A nanobody against an HPt domain: what each mutation does at the interface

The target is an HPt domain-containing protein from Chloroflexota, and the binder is a nanobody of 122 residues. Both are numbered sequentially along the chains shown, so the nanobody positions do not follow an antibody numbering scheme.

Target sequence: MNETFGNPPGAPGPFALISKDEALAQMDNDETLLREIINIFLEHSVSYLDNLRHAIMEGDSDEVYRTAHTLKGAVGNFPATAAFEAALKLEMMGRAGDMTNAKAAYLELEALINRLKPALKNLFNGE

Starting nanobody: QVQLAESGGGLVQAGGSLRLSCAASGRTSRILGYGWFRQAPGKERDFVAGIRTFGGRIYYADSVKGRFTITRDNYKNTLYLQMDSLKPEDTAVYYCKGRVLDLEDFTIEEVWGQGTLVTVSS

Backbone model:
């Protein structure tokens, strides 16, 4: 039995990419609204990542800025803090036109979103 | 950007009926719900009826329950308000309101139509 001392109150645990309580509170406890936002994000997330990857390959810093801005806004609704920070990093690279580290930042964001998607799908499981 | 256009207002005698329409256009946003509000002269806008796009849950103000019916047509992207048993107190400018998600930044916004006047004479 693992009885290790846990995180401070409100800190994400080792499996938490999102906090259900924080997500609901941000939506004024409107569960239907949260479910709708999640479904719309899941519907578009592959397209957003593909657009971002293509923009990085083409050196299109304006499109990197716009697409990262969209992803940042989307994941901020949950809120998914790690994915938000990764999207913010790419957004700033695109805004500045400094694409030196954009591929590495994209791979980090992509990995976080790929983990986030099943966490979102399962947020209301067993309810 | 979603744009909302109301139609179907007019003059009707008490006890009569009208059907309002709200046509939604634009494709850069997702409509989360629609509603009807009304504003009588010198008064605040009051909620009348609303519907969520997903799940279809319908809400009515107590003052219109049993008299008004909200429906929508997904093919025409249009919201309707059937108003029966109209009373002079229903006289107002009726506004369509959409609650929309902007797909470019995932912000939730409210969009209003320009309104359509309903006058119920005694």
């Amino acid at each position: 039995m693992n009885e290790t001392f846990g995180n401070p109150p409100g800190a994400p645990g080792p499996f938490a990419l999102i906090s259900k309580d924080e997500a609901l509170a941000q939506m004024d406890n409107d569960e239907t609204l949260l479910r709708e936002i999640i479904n719309i994000f899941l519907e578009h997330s592959v397209s957003y990542l593909d657009n971002l990857r293509h923009a990085i390959m083409e050196g299109d810093s304006d499109e990197v800025y716009r697409t990262a801005h969209t992803l940042k806004g989307a994941v901020g609704n949950f809120p998914a803090t790690a994915a938000f920070e990764a999207a913010l990093k790419l957004e700033m690279m695109g805004r500045a036109g400094d694409m030196t580290n954009a591929k590495a930042a994209y791979l980090e964001l992509e990995a976080l979103i790929n983990r986030l998607k099943p966490a979102l799908k399962n947020l209301f499981n067993g309810e | 950007q979603v744009q909302l256009a109301e139609s179907g207002g007019g003059l009707v005698q008490a006890g009569g009926s009208l059907r309002l329409s709200c046509a939604a256009s634009g494709r850069t946003s997702r409509i989360l719900g629609y509603g009807w509000f009304r504003q009588a002269p010198g008064k605040e806008r009051d909620f009348v009826a609303g519907i969520r796009t997903f799940g279809g849950r319908i809400y009515y103000a107590d003052s219109v329950k049993g008299r008004f019916t909200i429906t929508r047509d997904n093919y025409k992207n249009t919201l309707y308000l059937q108003m029966d048993s109209l009373k002079p107190e229903d006289t107002a400018v009726y506004y369509c309101k959409g609650r929309v998600l902007d797909l470019e930044d995932f912000t939730i916004e409210e969009v209003w139509g320009q309104g359509t006047l309903v006058t119920v004479s005694s």

Everything below, structures and outcomes alike, is computed by predicting each complex and judging its interface; none of it is measured, and whether any of these designs binds is unknown.

The site is a mostly helical face of the target. Its apolar centre includes Leu33, Ile37, Ile40 and Phe41, with Tyr48, Thr70, Ala74 and Asn77 nearby and the acidic residues Asp30, Glu36 and Glu43 around it. In the starting nanobody, CDR1 supplies Arg30 and Leu32, CDR2 supplies Arg52 and Phe54, and the long CDR3 supplies Leu101, Leu103, Glu104, Phe106 and Ile108. Each trial changes the running best, which at first is this starting design.

Trial 1 combines Leu32Phe in CDR1 with Ile108Phe in CDR3. Leu32 rests against target Ile37, and Ile108 sits against Leu33 and Ile37. Modeling suggests that, upon this pair of mutations, the binder loses affinity for the target, so the running best stands. The predicted complex has no reliable placement, so new contacts can't be read. Two larger aromatic rings may be too bulky around Ile37, but the trial cannot say which one matters.

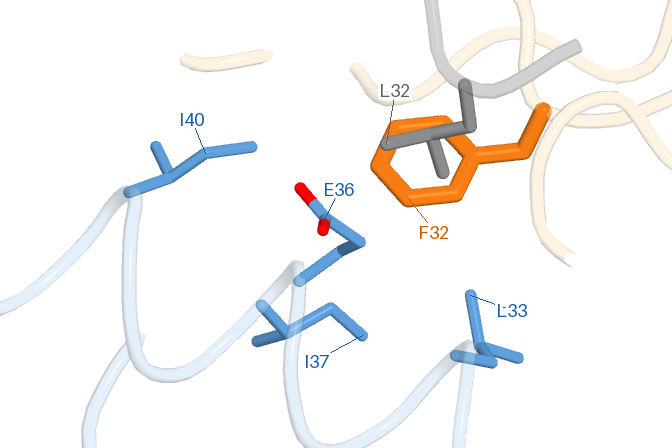
Close-up of Leu32Phe, with the old side chain in gray, the new one in orange and target residues Leu33, Glu36, Ile37 and Ile40 in blue. In every panel, a dashed line is a polar contact in that particular model; the text goes by what most predictions agree on, which may be fewer bonds.

Trial 2 is Arg52Phe, in CDR2. Arg52 forms a salt bridge with target Asp30 and lies against Thr32. With Phe52 in place, the binder appears to underperform the running best, which is kept. The model does not settle on a dependable pose. A likely reason is that phenylalanine has no charge with which to answer Asp30.

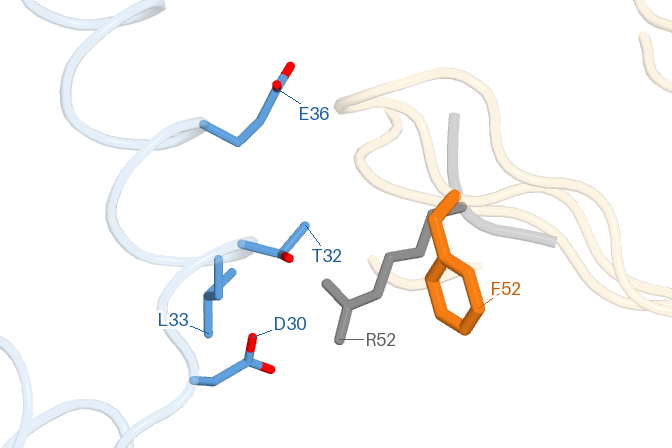
Close-up of Arg52Phe with target residues Asp30, Thr32, Leu33 and Glu36.

Trial 3 returns to CDR1 with Leu32Asn alone, replacing the leucine that touches Ile37. The prediction for Leu32Asn is that it greatly weakens affinity for the target, and the mutation is dropped. Once more the interface is not confidently resolved. Asparagine is polar, which probably suits the apolar surface of Ile37 poorly.

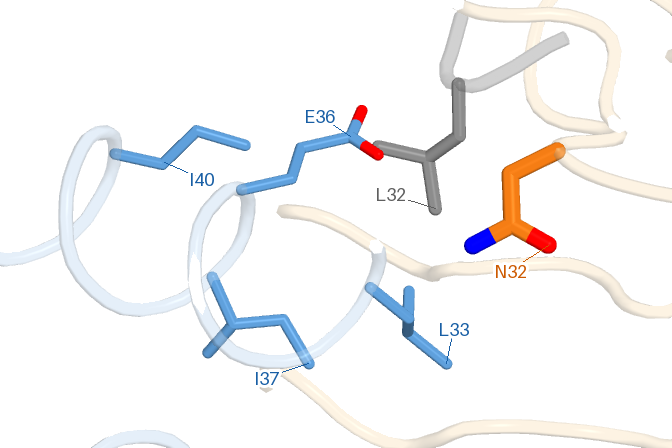
Close-up of Leu32Asn with target residues Leu33, Glu36, Ile37 and Ile40.

Trial 4 changes two CDR1 residues, Arg30Leu and Leu32Asp. Arg30 makes a salt bridge with target Glu43 and also contacts Ile40; Leu32 again covers Ile37. Modeling suggests that, upon this double mutation, the binder loses much of its affinity for the target, and the running best is unchanged. No trustworthy pose emerges. The pair removes a positive charge near Glu43 and puts a negative one beside Ile37, either of which could hurt; their shares cannot be separated.

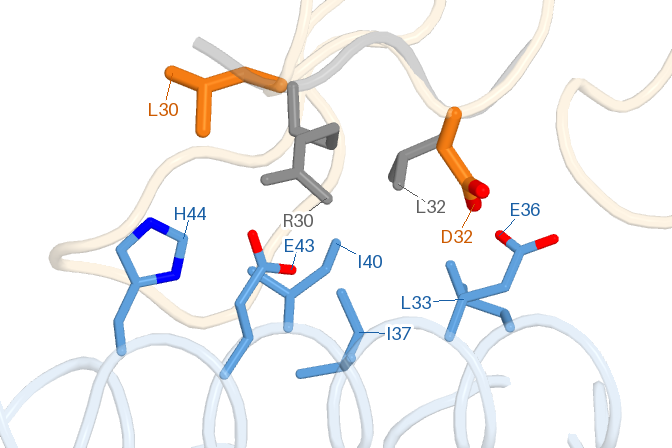
Close-up of Leu32Asp and Arg30Leu, the variant laid onto the earlier design's pose, with target residues Leu33, Glu36, Ile37, Ile40, Glu43 and His44.

Trial 5 moves to CDR3 with Leu103Trp. Leu103 sits against target His44, while its backbone hydrogen-bonds to Tyr48. With Trp103 in place, the binder appears to fall far short of the running best, which stays. The predicted binding mode is too uncertain to show what the tryptophan touches. Its much larger side chain may simply not fit here.

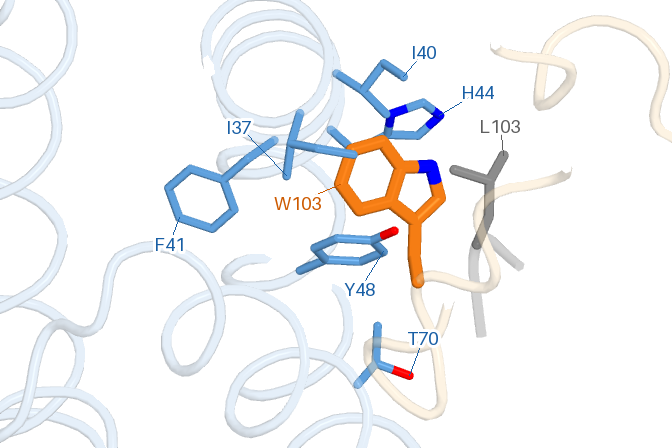
Close-up of Leu103Trp, the variant laid onto the earlier design's pose, with target residues Ile37, Ile40, Phe41, His44, Tyr48 and Thr70.

Trial 6 pairs Arg30Lys in CDR1 with Arg99Tyr in CDR3. Arg30 holds Glu43 and contacts Ile40, whereas Arg99 only grazes Asp30 and Leu33. The prediction for this pair is that it weakens affinity for the target, and neither mutation is carried forward. The complex is again modeled without confidence. Lysine keeps the positive charge at position 30, so lost charge there cannot be the explanation; the contacts leave the cause open.

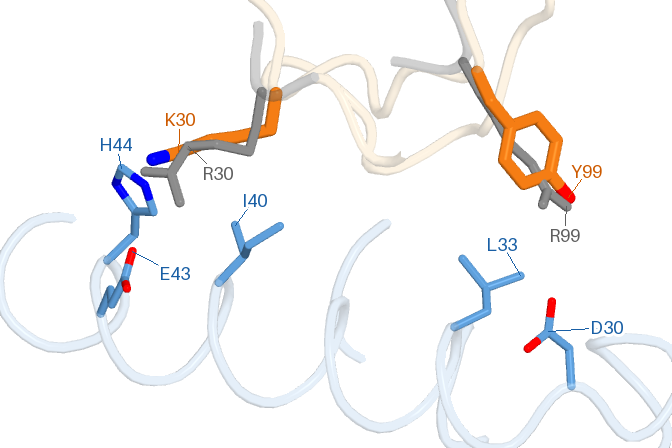
Close-up of Arg30Lys and Arg99Tyr with target residues Asp30, Leu33, Ile40, Glu43 and His44.

Trial 7 is Phe106Trp, in the middle of the CDR3 contact. Phe106 reaches Ile37, Ile40, Phe41, Tyr48, Thr70 and Ala74, and its backbone hydrogen-bonds to Asn77. Modeling suggests that, upon Phe106Trp, the binder gains a great deal of affinity for the target, and this version becomes the running best. Trp106 keeps most of those contacts and the backbone bond, trades Thr70 for Gly73, and adds a hydrogen bond to Tyr48. Ile108 also gains contact with Met27. The likely benefit is a larger aromatic surface that can also hydrogen-bond, which a phenylalanine side chain cannot.

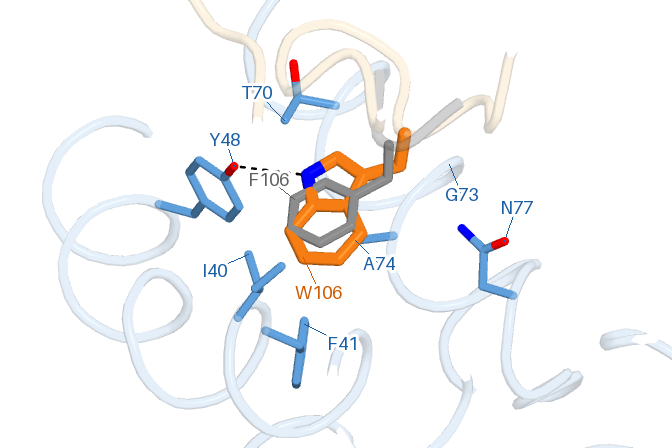
Close-up of Phe106Trp with target residues Ile40, Phe41, Tyr48, Thr70, Gly73, Ala74 and Asn77.

Trial 8, built on the Trp106 design, is Leu103Ile. In this background Leu103 lies against target His44. With Ile103 in place, the binder appears to underperform the running best, so leucine remains. Ile103 makes a backbone hydrogen bond to Tyr48 but no longer covers His44. Losing that side-chain contact may outweigh the backbone bond.

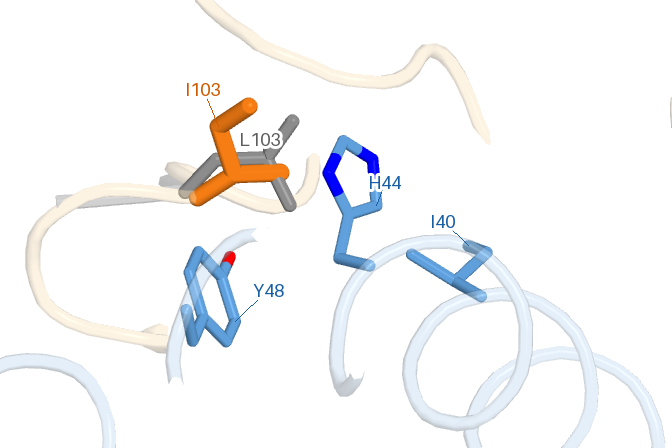
Close-up of Leu103Ile with target residues Ile40, His44 and Tyr48.

Trial 9 joins Glu104Leu and Trp106Tyr, both in CDR3. Glu104 contributes a backbone hydrogen bond to Thr70, and Trp106 makes the broad contact described above. The prediction for the pair is that it severely weakens affinity for the target, and both are discarded. Yet Leu104 keeps its backbone bond, and Tyr106 retains the tryptophan's contacts, including both hydrogen bonds, and regains Thr70. What disappears is Leu32's contact with Glu36 and Ile37. Tyrosine's smaller aromatic surface may contribute, but these contacts do not fully explain so large a drop.

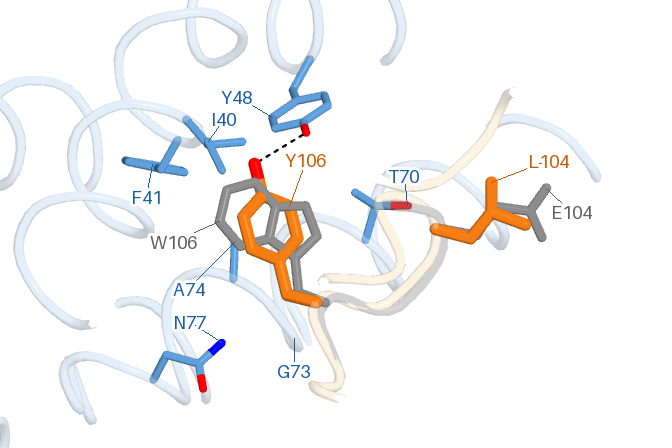
Close-up of Trp106Tyr and Glu104Leu with target residues Ile40, Phe41, Tyr48, Thr70, Gly73, Ala74 and Asn77.

Trial 10 tests Trp106Leu by itself, replacing the same broad aromatic contact and its hydrogen bond to Tyr48. Modeling suggests that, upon Trp106Leu, the binder loses affinity for the target by a wide margin, and Trp106 stays. The pose becomes unreliable. Leucine is apolar but smaller, and it offers neither an aromatic ring nor a side-chain hydrogen bond, a plausible reason for the loss.

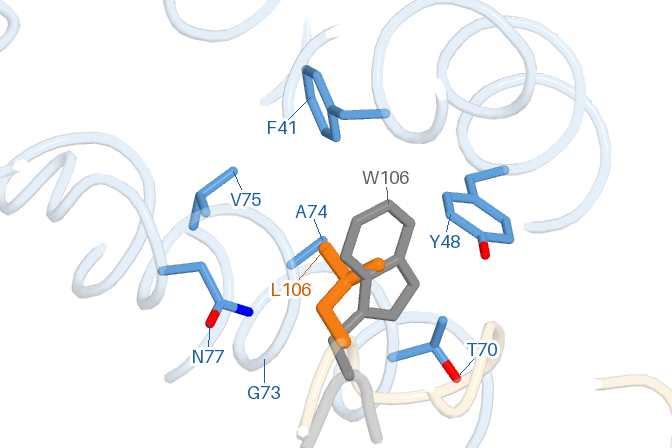
Close-up of Trp106Leu, the variant laid onto the earlier design's pose, with target residues Phe41, Tyr48, Thr70, Gly73, Ala74, Val75 and Asn77.

Trial 11 is Thr53Ser, in CDR2, where Thr53 only brushes target Glu36. With Ser53 in place, the binder appears to match the running best, which is left unchanged. Ser53 brushes Glu36 in the same way, though Leu32 loses its contact with Ile37. The swap is small and conservative at the edge of the interface, which probably explains the modest effect.

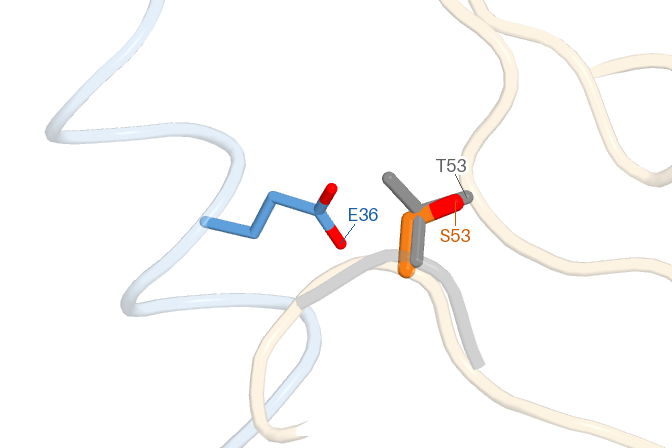
Close-up of Thr53Ser with target residue Glu36.

Trial 12 combines Leu32Pro in CDR1 with Glu104His in CDR3. Leu32 now touches both Glu36 and Ile37, and Glu104 still bonds to Thr70 through its backbone. The prediction for this pair is that it weakens affinity for the target drastically, and neither is kept. His104 preserves the backbone bond. Pro32 contacts Leu33 and Glu36 but loses Ile37, while Arg30 gains a salt bridge with Glu36 and Arg99 meets Leu33. The lost Ile37 contact may matter, but the trial does not isolate it.

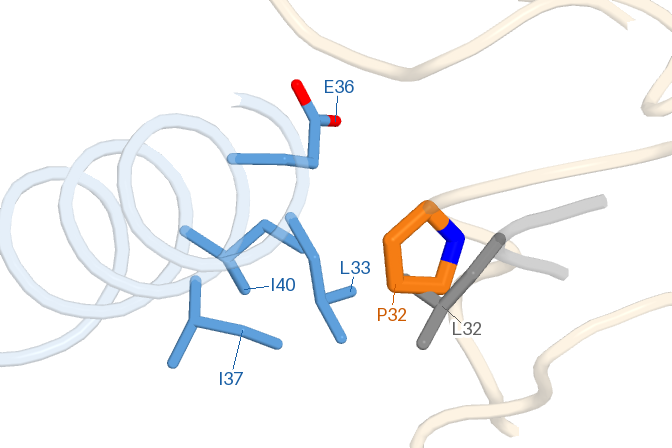
Close-up of Leu32Pro with target residues Leu33, Glu36, Ile37 and Ile40.

Trial 13 is Leu103Met, again at the CDR3 residue that covers His44. Modeling suggests that, upon Leu103Met, the binder retains its affinity for the target, and the running best keeps leucine. Met103 still covers His44 and adds contact with Ile40. Methionine is apolar and similar in size to leucine, which likely makes it an acceptable substitute.

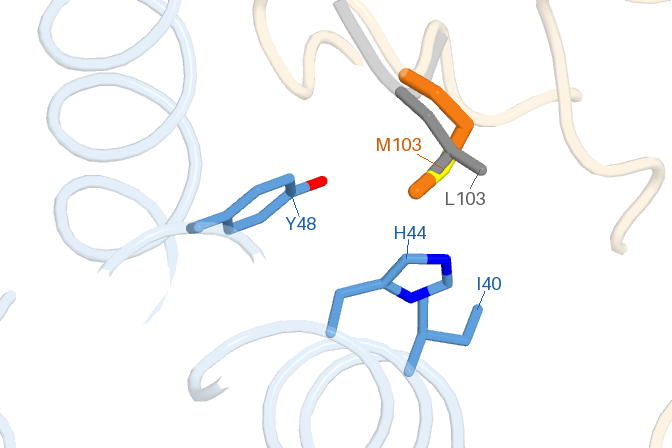
Close-up of Leu103Met with target residues Ile40, His44 and Tyr48.

Trial 14 pairs Ser29Phe in CDR1 with Thr53Ser in CDR2. Ser29 has no steady contact with the target, and Thr53 only skims Glu36. With both mutations in place, the binder appears to outbind the running best, by a clear but not dramatic step, and both are carried forward. Phe29 still has no steady target contact, and Ser53 behaves as before. Since Thr53Ser alone is about neutral, Phe29 probably matters, alone or in combination, but the contacts do not show how.

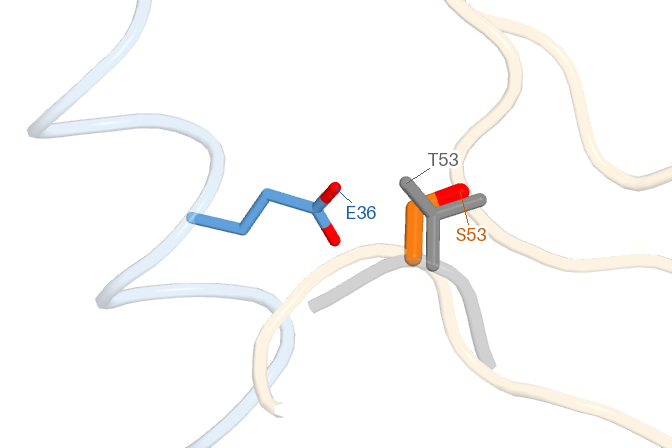
Close-up of Thr53Ser with target residue Glu36.

Trial 15 changes Phe54Leu in CDR2 and Trp106Asn in CDR3. Phe54 covers Thr32, Arg35 and Glu36; Trp106 holds its large contact and its bond to Tyr48. The prediction for this pair is that it weakens affinity for the target very strongly, and the running best stands. Leu54 keeps its neighbors and gains a backbone hydrogen bond to Glu36. Asn106 hydrogen-bonds to Tyr48 and the backbone of Thr70, and keeps Gly73, Ala74 and the Asn77 bond, but loses Ile37, Ile40 and Phe41. That lost apolar contact is the likelier cause, though the two mutations are not separated.

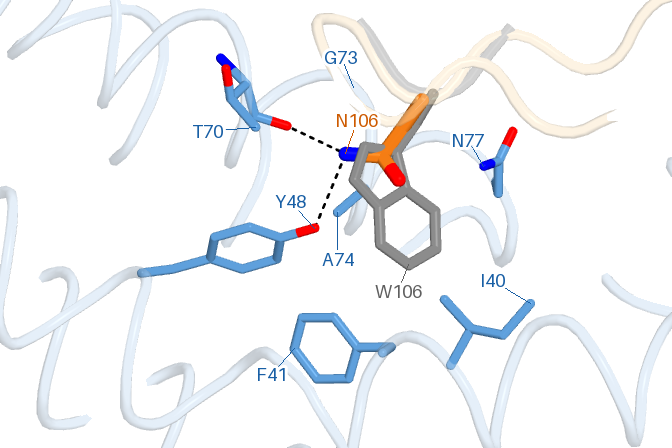
Close-up of Trp106Asn with target residues Ile40, Phe41, Tyr48, Thr70, Gly73, Ala74 and Asn77.

The best design overall is therefore the one from trial 14, which carries Ser29Phe, Thr53Ser and Phe106Trp. It is predicted to be far better than the starting nanobody, with a confidently modeled interface in which Arg99 also forms a salt bridge with Asp30.

Final nanobody: QVQLAESGGGLVQAGGSLRLSCAASGRTFRILGYGWFRQAPGKERDFVAGIRSFGGRIYYADSVKGRFTITRDNYKNTLYLQMDSLKPEDTAVYYCKGRVLDLEDWTIEEVWGQGTLVTVSS

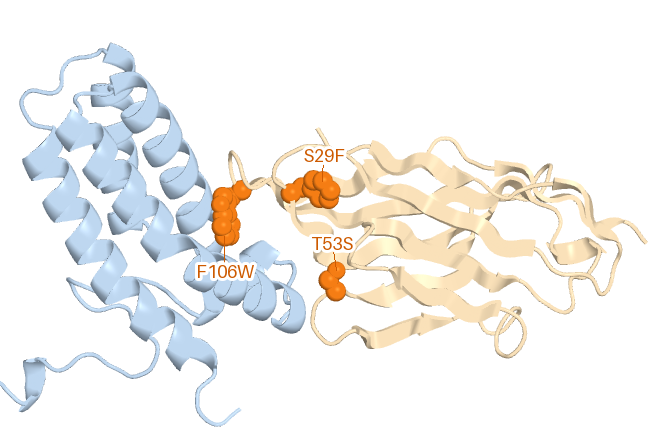
The whole final complex, with the target in pale blue, the binder in pale orange and the side chains that differ from the start as orange spheres.

What this target wants, as far as the predictions go, is a large aromatic side chain at position 106, set among Ile37, Ile40, Phe41 and Tyr48. Tryptophan is favored clearly over phenylalanine and leucine; tyrosine and asparagine also fare badly, though each is tried only alongside another mutation. Position 32 favors leucine facing Ile37: asparagine does poorly alone, and phenylalanine, aspartate and proline do poorly in pairs. Position 103 favors a flexible apolar side chain over His44, either leucine or methionine, rather than isoleucine or tryptophan.

Around this apolar centre, the predictions favor keeping Arg52 opposite Asp30. Arg30, opposite Glu43, is also worth keeping, though its replacements are never tested alone. Position 104 contributes through its backbone, a bond that survives leucine and histidine, but its side chain's role remains unsettled. Position 53 tolerates serine, and phenylalanine at position 29 looks helpful for reasons the contacts do not reveal. The changes to avoid are those that put polar groups against Ile37, shrink the aromatic at 106, or remove the positive charge facing Asp30.